Q: The target is an Hpt domain-containing protein from Hahella.

Its sequence: MTTETHLDDAILSDLKEMMEGEFEFLVTTFIDDSKQRLEDIQSYLETDNPAEFGRACHSLKGSATNLGLPNLSDLCRQGEEMGYGGQLNQAVELVDQIKTEFDQVSVLLKDYI

The starting nanobody, numbered sequentially along its chain: QVQLQESGGGLVQAGGSLRLSCAASGRPDRLKTYGWFRQAPGKEREFVATVDWQYDETVYADFVKGRFTLSRDNAKNMVYLQMNSLKPEDTAVYYCGAVVLATTFTRSSSYHYWGQGTQVTVSS

Backbone model:
């Protein structure tokens, strides 16, 4: 398991120092919001809505980038491209990868606190 | 130390306009999303508008559609809320909130930094 691929320690350390006692709150906010985004992503996949699928992936990509989650961010970038490209025929596997990566970073982030 | 300071509130007659400002200092480079909320006496803090600075995405509460506009000045780390066609029911303390994640959050519980608020009073 490569923690550096999942978490960017430089970004997380800077945020932890900047936010002091509010860092745990930031992690909680990210996790809760991301769960909702993942539900949206799954729903847009199931209803074949590429534009909204792309937007939802874009939103999760932004949060993941800002929190220093490079692998999750890259997977979401792929989803964004797929959705804006108008074709979701290969998105099932990608969404599974996004969910798996989110579950892993959620565990790692809670331990990073 | 991130700090947010609202300004631009005041007393205005119904139908009038005000422009609220939110100045960010400390580490504004980390602030990715700003939100405006308002709170009338005895009520919960209510979502007004939000902007994601990284992707320039905005969301407005239904009650302000067409009357309020968000804008920004990146050089000054300022976010503005232009409020037109003001109504007495817009009377409240308006709060600027900010967060380090680039997502348009509409819940006040998602915002980590807050200003002290600026009073807007709209007389009939």
């Amino acid at each position: 398991m490569t923690t550096e691929t999942h978490l960017d320690d430089a970004i997380l350390s800077d945020l932890k120092e900047m936010m002091e006692g509010e860092f745990e709150f930031l992690v909680t906010t990210f996790i809760d919001d991301s769960k909702q985004r993942l539900e949206d992503i799954q729903s847009y996949l199931e209803t074949d809505n590429p534009a909204e699928f792309g937007r939802a992936c874009h939103s999760l990509k932004g949060s993941a980038t800002n929190l220093g989650l490079p692998n999750l961010s890259d997977l979401c970038r792929q989803g964004e491209e797929m959705g804006y490209g108008g074709q979701l025929n290969q998105a099932v596997e990608l969404v599974d990868q996004i969910k798996t990566e989110f579950d892993q970073v959620s565990v790692l982030l809670k331990d990073y606190i | 130390q991130v700090q947010l300071q609202e300004s631009g509130g005041g007393l205005v007659q119904a139908g009038g306009s005000l422009r609220l400002s939110c100045a960010a200092s400390g580490r504004p480079d980390r602030l990715k999303t700003y939100g405006w909320f308002r709170q009338a006496p005895g009520k919960e803090r209510e979502f007004v508008a939000t902007v994601d600075w990284q992707y320039d995405e905005t969301v407005y509460a239904d009650f302000v559609k067409g009357r309020f506009t968000l804008s920004r000045d990146n050089a000054k780390n300022m976010v503005y809320l232009q409020m037109n066609s003001l109504k007495p029911e817009d009377t409240a303390v308006y709060y600027c909130g900010a967060v380090v994640l680039a997502t348009t959050f509409t819940r006040s519980s998602s915002y980590h930094y807050w200003g002290q608020g600026t009073q807007v009073t709209v007389s009939s």

A: None of these binders has been made or tested; all structures and binding effects are predictions.

Q: Would Y55H+H112W leave the nanobody binding the target any differently from the starting design?

A: Yes, more weakly, by prediction. At the start, binder Y55 lies against target H58, K61 and G62, while binder H112 rests on target M19, F25 and L26 and hydrogen-bonds to T29. The variant cannot be placed reliably, and either swap could be responsible. The starting design remains the current lead.

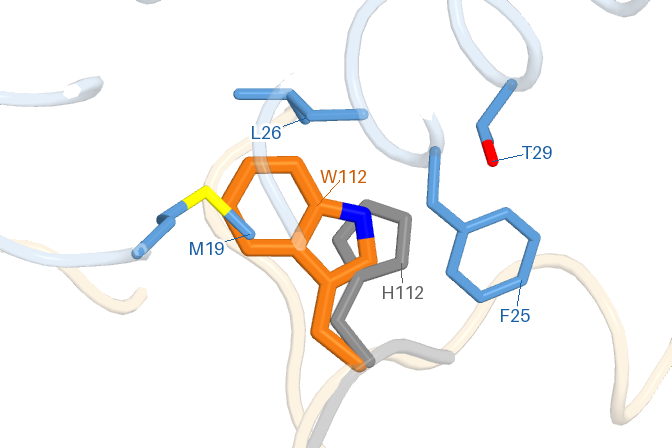
H112W laid onto the earlier pose beside target M19, F25, L26 and T29, with the old side chain gray, the new orange and target residues blue. Only one of the repeated predictions is pictured each time, with dashes for its possible hydrogen bonds; the text follows the consensus of the predictions, so the two can differ.

Q: Would E57D+L101M+S110V be a gain or a loss?

A: Neither, as modelled, so the lead stays. The shorter binder D57 drops the hydrogen bond to target H58. Binder M101 keeps leucine's contacts with target L26 and F30 and adds T29 and L67, while binder V110 settles against target T29. Extra packing may offset lost hydrogen bonding.

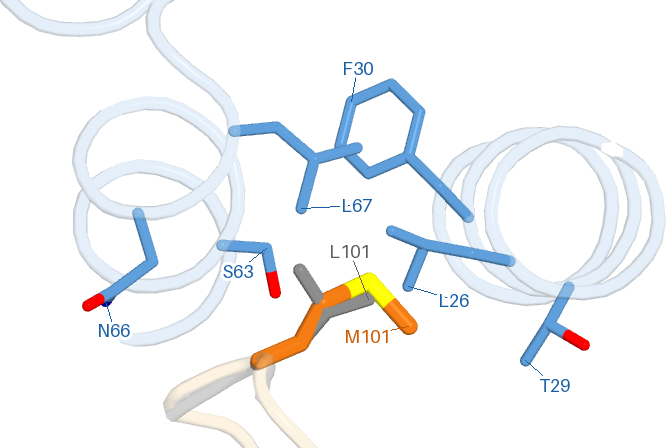
L101M among target L26, T29, F30 and L67.

Q: What verdict would you give Y55I+L101P+H112L?

A: Unfavourable; predicted binding goes down, and no dependable pose emerges. Binder L101 normally meets target L26 and F30, and proline could both shrink that hydrophobic contact and distort the CDR3 loop. The binder also loses its rings at 55 and 112, so the cause is unresolved.

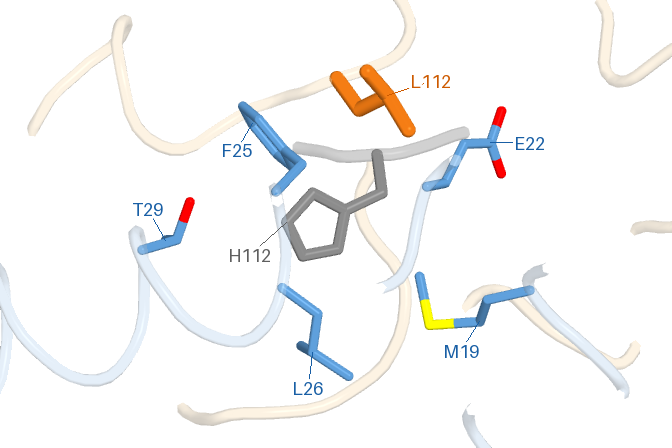
H112L near target M19, E22, F25, L26 and T29.

Q: Should S109A+Y111M be considered a downgrade from the current lead?

A: No, essentially a lateral move in the predictions, and it is not kept. Both binder positions only graze the target around F25, before and after, which may explain why the swaps matter little.

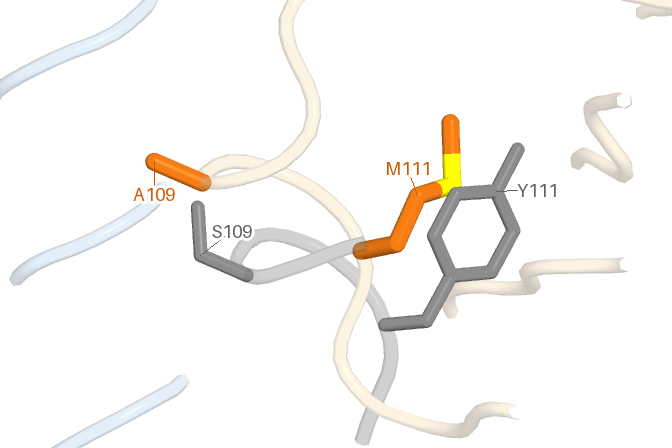
S109A+Y111M, with no target residue close enough to draw.

Q: How is binding affected by V100L+S110R+H112N?

A: Negatively, by a large predicted margin, with no trustworthy placement. In the lead, binder V100 sits against target L15 and L26. Leucine might crowd that spot, and asparagine at binder 112 may suit target M19 and F25 poorly, but this step isolates no swap.

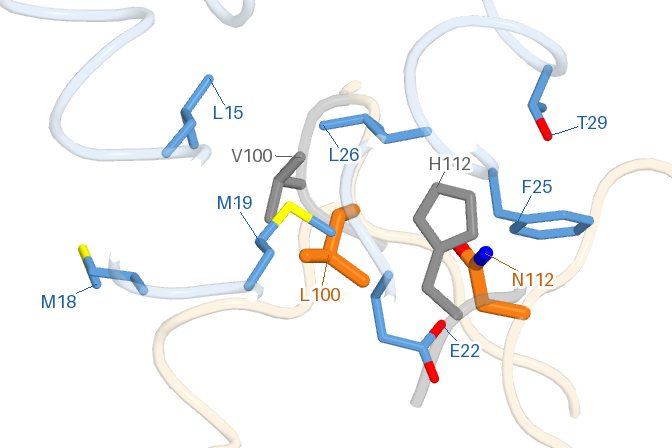
V100L+H112N near target L15, M18, M19, F25 and L26.

Q: Any binding penalty from Q54L+Y113V?

A: Yes, a predicted penalty, and the pose becomes uncertain. Leucine cannot reproduce the side-chain hydrogen bonding of binder Q54, which engages target N66. Valine probably cannot cover target M18 and M19 as the ring of binder Y113 does.

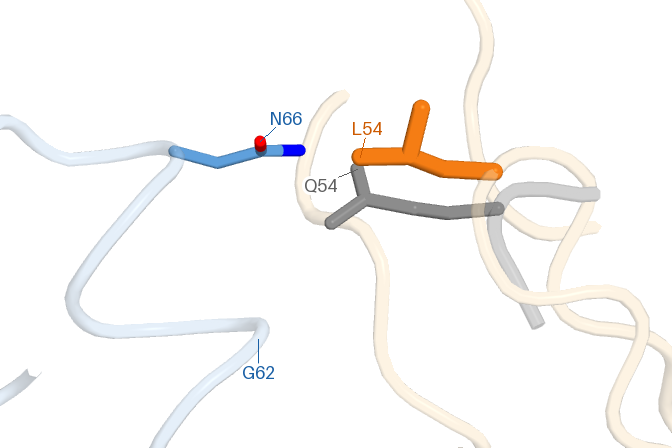
Q54L beside target G62 and N66.

Q: Would R30F+E57D+V100A bind any differently from the current lead?

A: Yes, more strongly as computed, and it becomes the lead. In CDR1, binder position 30 trades its salt bridge with target D14 for a ring against M18 and M19. Binder A100 keeps target L26 and meets M19 instead of L15, while binder D57 this time retains the hydrogen bond to target H58. Aromatic rings pair well with methionine, a plausible contributor to the joint gain.

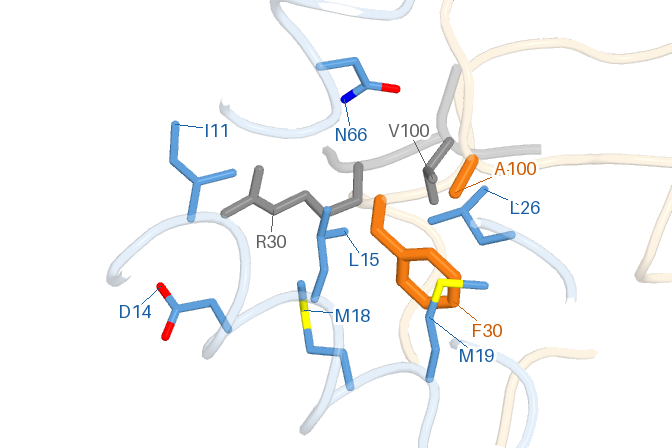
R30F+V100A with target D14, L15, M18, M19 and L26.

Q: Would K32F+L101D+A102I be a gain or a loss?

A: A large predicted loss, leaving no credible pose. In the lead, binder K32 and A102 touch target N66, and binder L101 nestles against target L26, F30 and S63. Burying an aspartate there is probably costly, and the bulkier swaps may crowd target N66.

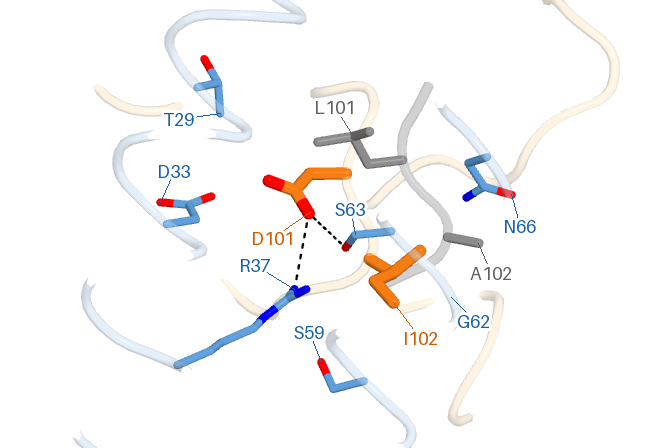
L101D+A102I near target T29, D33, G62, S63 and N66.

Q: What is your verdict on T104D+S108E+H112V?

A: Favourable; modelled binding goes up, and all three carry forward. Binder D104 keeps the backbone hydrogen bond to target R37, adding a salt bridge with it and a hydrogen bond to target S59. Binder V112 meets target M19, E22 and F25, where the lead's histidine meets only F25. Binder position 108 makes no lasting contact either way. The charge pairing is a likely contributor, though not isolated.

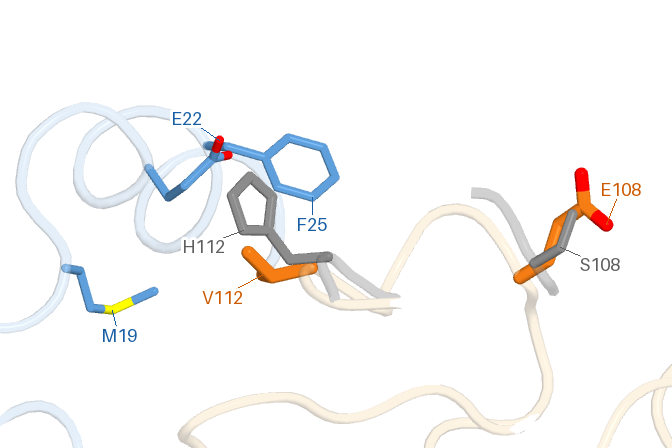
H112V+S108E, with target M19, E22 and F25.

Q: Does V99T+S110N count as a downgrade?

A: No, a predicted upgrade, making it the current lead. Binder position 99 skims target L26 before and after, and binder position 110 moves its faint touch from target T29 to D33. These contacts do not explain the gain.

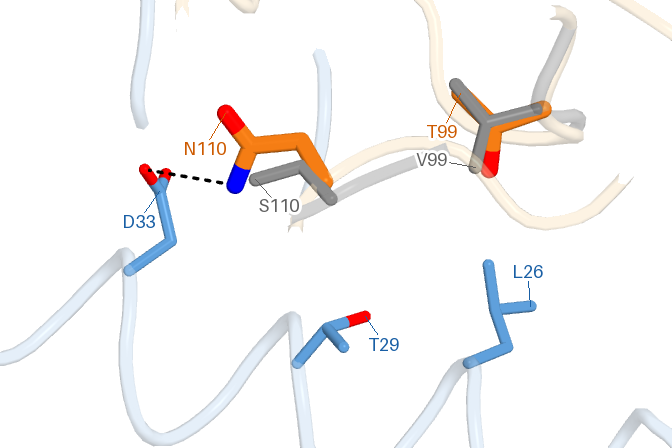
V99T+S110N near target L26, T29 and D33.

Q: How does S109E affect binding?

A: Very negatively, in the prediction. Either binder residue merely brushes target F25 and T29. Elsewhere, binder L101 leaves target S63 and N66, and binder A102 loses its backbone hydrogen bond to target N66, suggesting an indirect effect on how CDR3 sits.

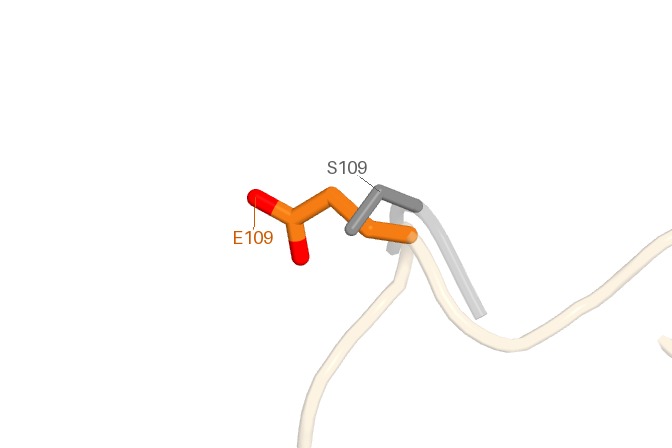
S109E, with no target residue near enough to show.

Q: Any penalty from F105W?

A: Yes, a heavy computed penalty. Binder F105 leans on target D33, whereas tryptophan finds no stable contact, and binder Q54 and L101 both let go of target N66. The larger ring apparently does not fit where phenylalanine does.

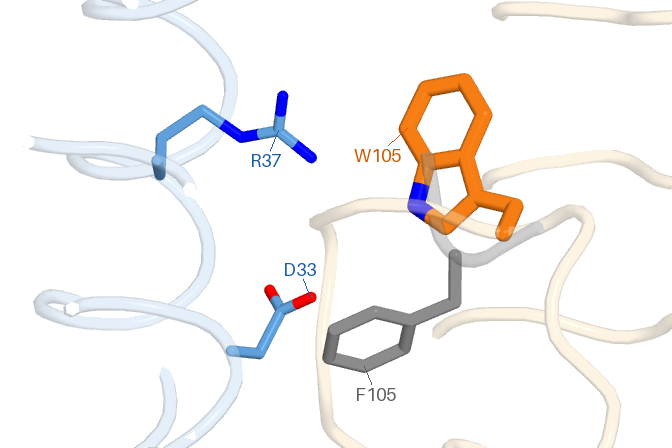
F105W beside target D33 and R37.

Q: Would T99S+Y113V leave the nanobody binding any differently?

A: Yes, far more weakly by prediction, with its placement in doubt. Binder T99 hardly reaches target L26, but binder Y113 covers target M19 and E22. Y113V appears in an earlier losing step too, making it the likelier cause, though it never comes alone.

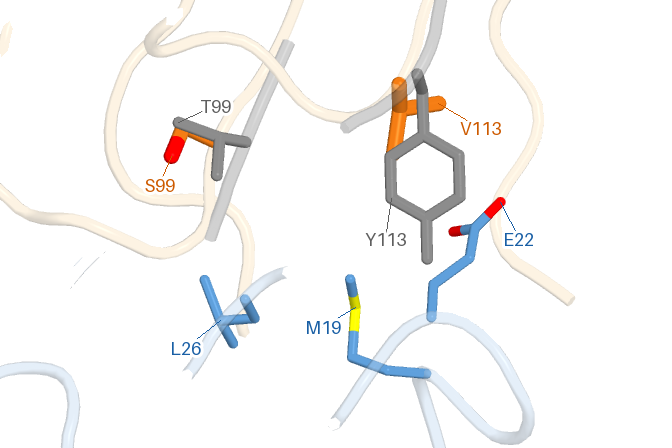
T99S+Y113V near target M19, E22 and L26.

Q: Is T103S a gain or a loss?

A: A predicted gain, and it joins the lead. Serine keeps the hydrogen bond to the backbone of target S59, gives up threonine's packing against target S63 and hydrogen-bonds to target R37. Binder A102 gains a backbone-to-backbone hydrogen bond with target S63, and binder D104 a salt bridge with target R55. Removing a methyl group seems to let the loop settle more snugly.

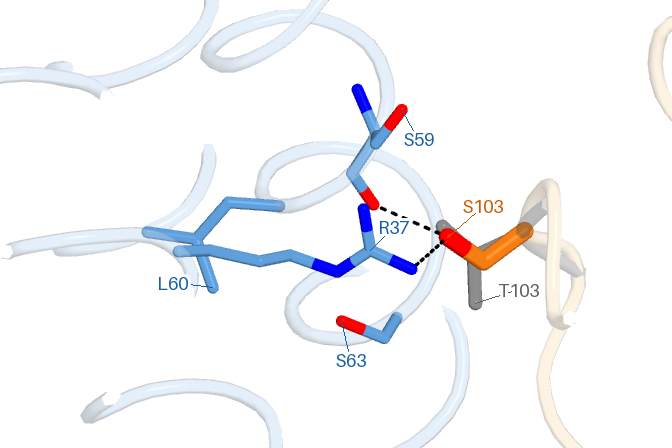
T103S among target R37, S59, L60 and S63.

Q: What verdict would you give N110S?

A: Neutral; expected binding is flat, so N110 stays. In the current lead, binder N110 hydrogen-bonds to target D33, and serine does the same, so either polar side chain appears adequate.

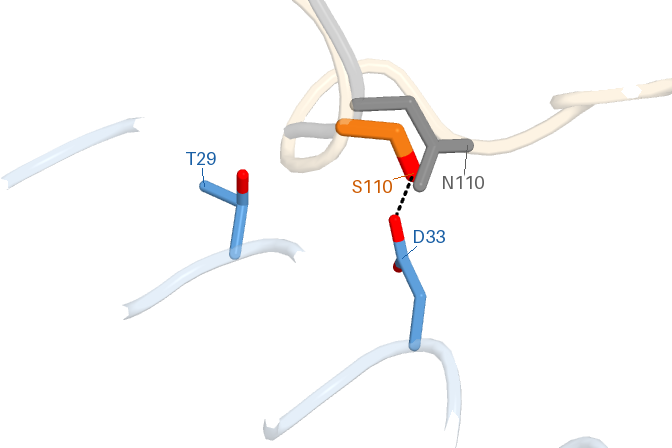
N110S beside target T29 and D33.

Q: Should F30R+D104T+R107S be considered a downgrade?

A: Yes, a steep predicted downgrade, and the pose shifts. Binder R30 regains its salt bridge with target D14. However, binder T104 forfeits the salt bridges with target R37 and R55, and binder S107 the one with target D33. Dismantling that charged network probably outweighs the recovered pairing.

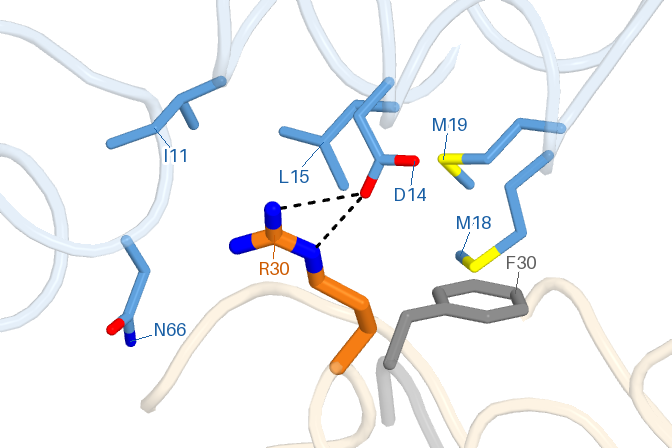
F30R near target D14, L15, M18 and M19.

Q: How is binding affected by Y55V+N110I+Y111M?

A: Negatively, and the modelled drop is large. Binder V55 reaches target H58 but not K61 or G62, which tyrosine also spans. Binder I110 replaces the hydrogen bond to target D33 with packing against T29 and D33, while binder position 111 still only skirts target F25. The lost CDR2 coverage is a reasonable suspect.

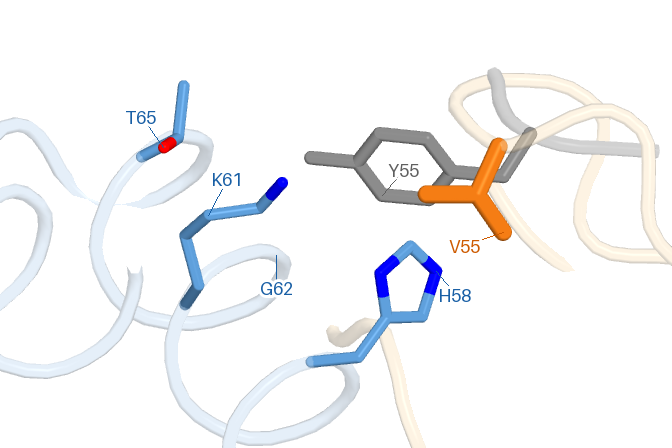
Y55V with target H58, K61, G62 and T65.

Q: Any binding penalty from Y111W?

A: Yes, a severe one is predicted. Both rings scarcely meet target F25, so direct contact does not explain it. Binder A100 loses target M19, and binder A102 its backbone bond with target S63, hinting that the added bulk disturbs CDR3.

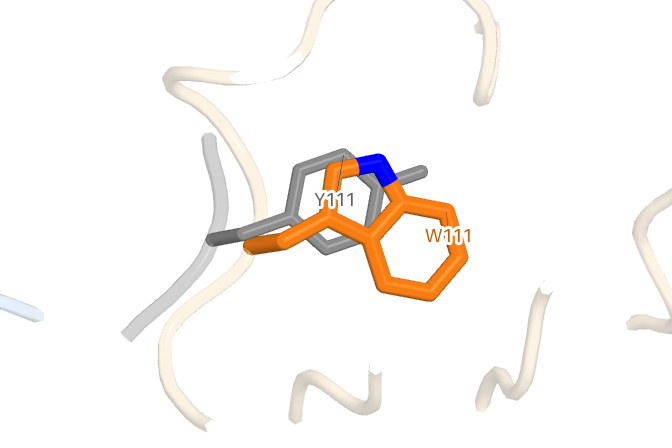
Y111W, with no target residue within drawing range.

Q: Would F30W+Y113E bind any differently from the current lead?

A: Yes, much more weakly as computed, with no reliable pose. Binder F30 and Y113 both rest on target M19. Glutamate removes a ring and brings negative charge near target E22, while tryptophan may be too large beside the methionines; either could matter.

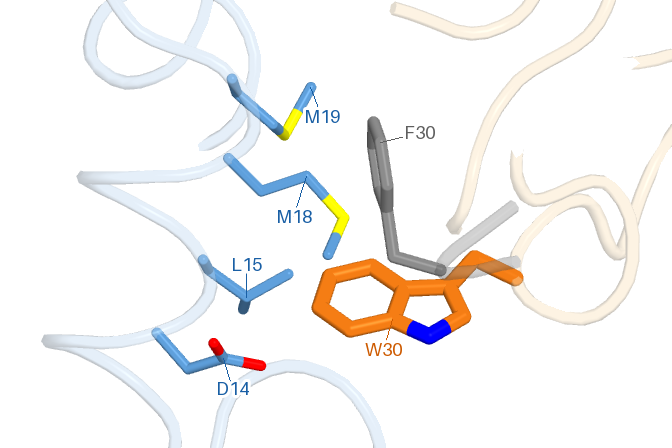
F30W near target D14, L15, M18 and M19.

Q: Which design comes out best overall?

A: The lead formed at the T103S step, carrying R30F+E57D+V99T+V100A+T103S+T104D+S108E+S110N+H112V. It is predicted to bind far better than the start, with a confidently modelled interface.

Its sequence: QVQLQESGGGLVQAGGSLRLSCAASGRPDFLKTYGWFRQAPGKEREFVATVDWQYDDTVYADFVKGRFTLSRDNAKNMVYLQMNSLKPEDTAVYYCGATALASDFTRESNYVYWGQGTQVTVSS

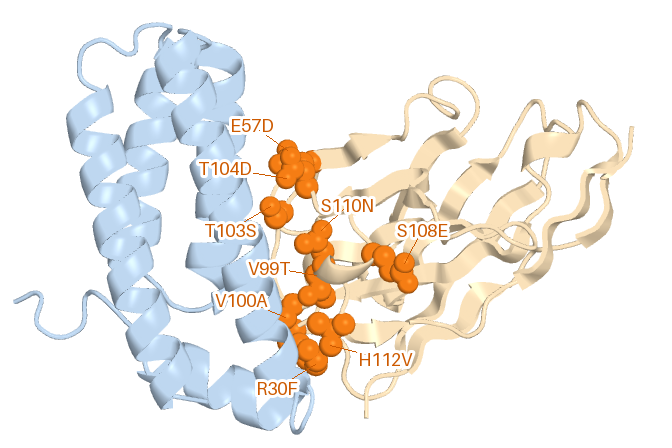
The whole final complex, target pale blue and binder pale orange, with side chains that differ from the start as orange spheres.

Q: What does this target want from a binder?

A: On its hydrophobic helical surface, the predictions favour nonpolar cover of the appropriate size: binder F30 and Y113 around target M18 and M19, compact binder A100 and V112 around target M19 and L26, and a leucine-like side chain at binder 101 against target L26, F30 and L67.

On the polar side, they favour serine over threonine at binder 103, an acid at binder 104 facing target R37 and R55, and binder F105, R107 and a hydrogen-bonding residue at 110 around target D33. In CDR2, binder Y55 spans target H58, K61 and G62, flanked by binder Q54 and D57, which hydrogen-bond to target N66 and H58 respectively.

The predictions most clearly disfavour tryptophan at binder 105 or 111 and glutamate at 109, each seen alone, so even positions with little target contact matter. Less certainly, because the swaps come in groups, they disfavour replacing binder Y55 or Y113, putting proline or aspartate at 101, and removing the charges at 104 and 107.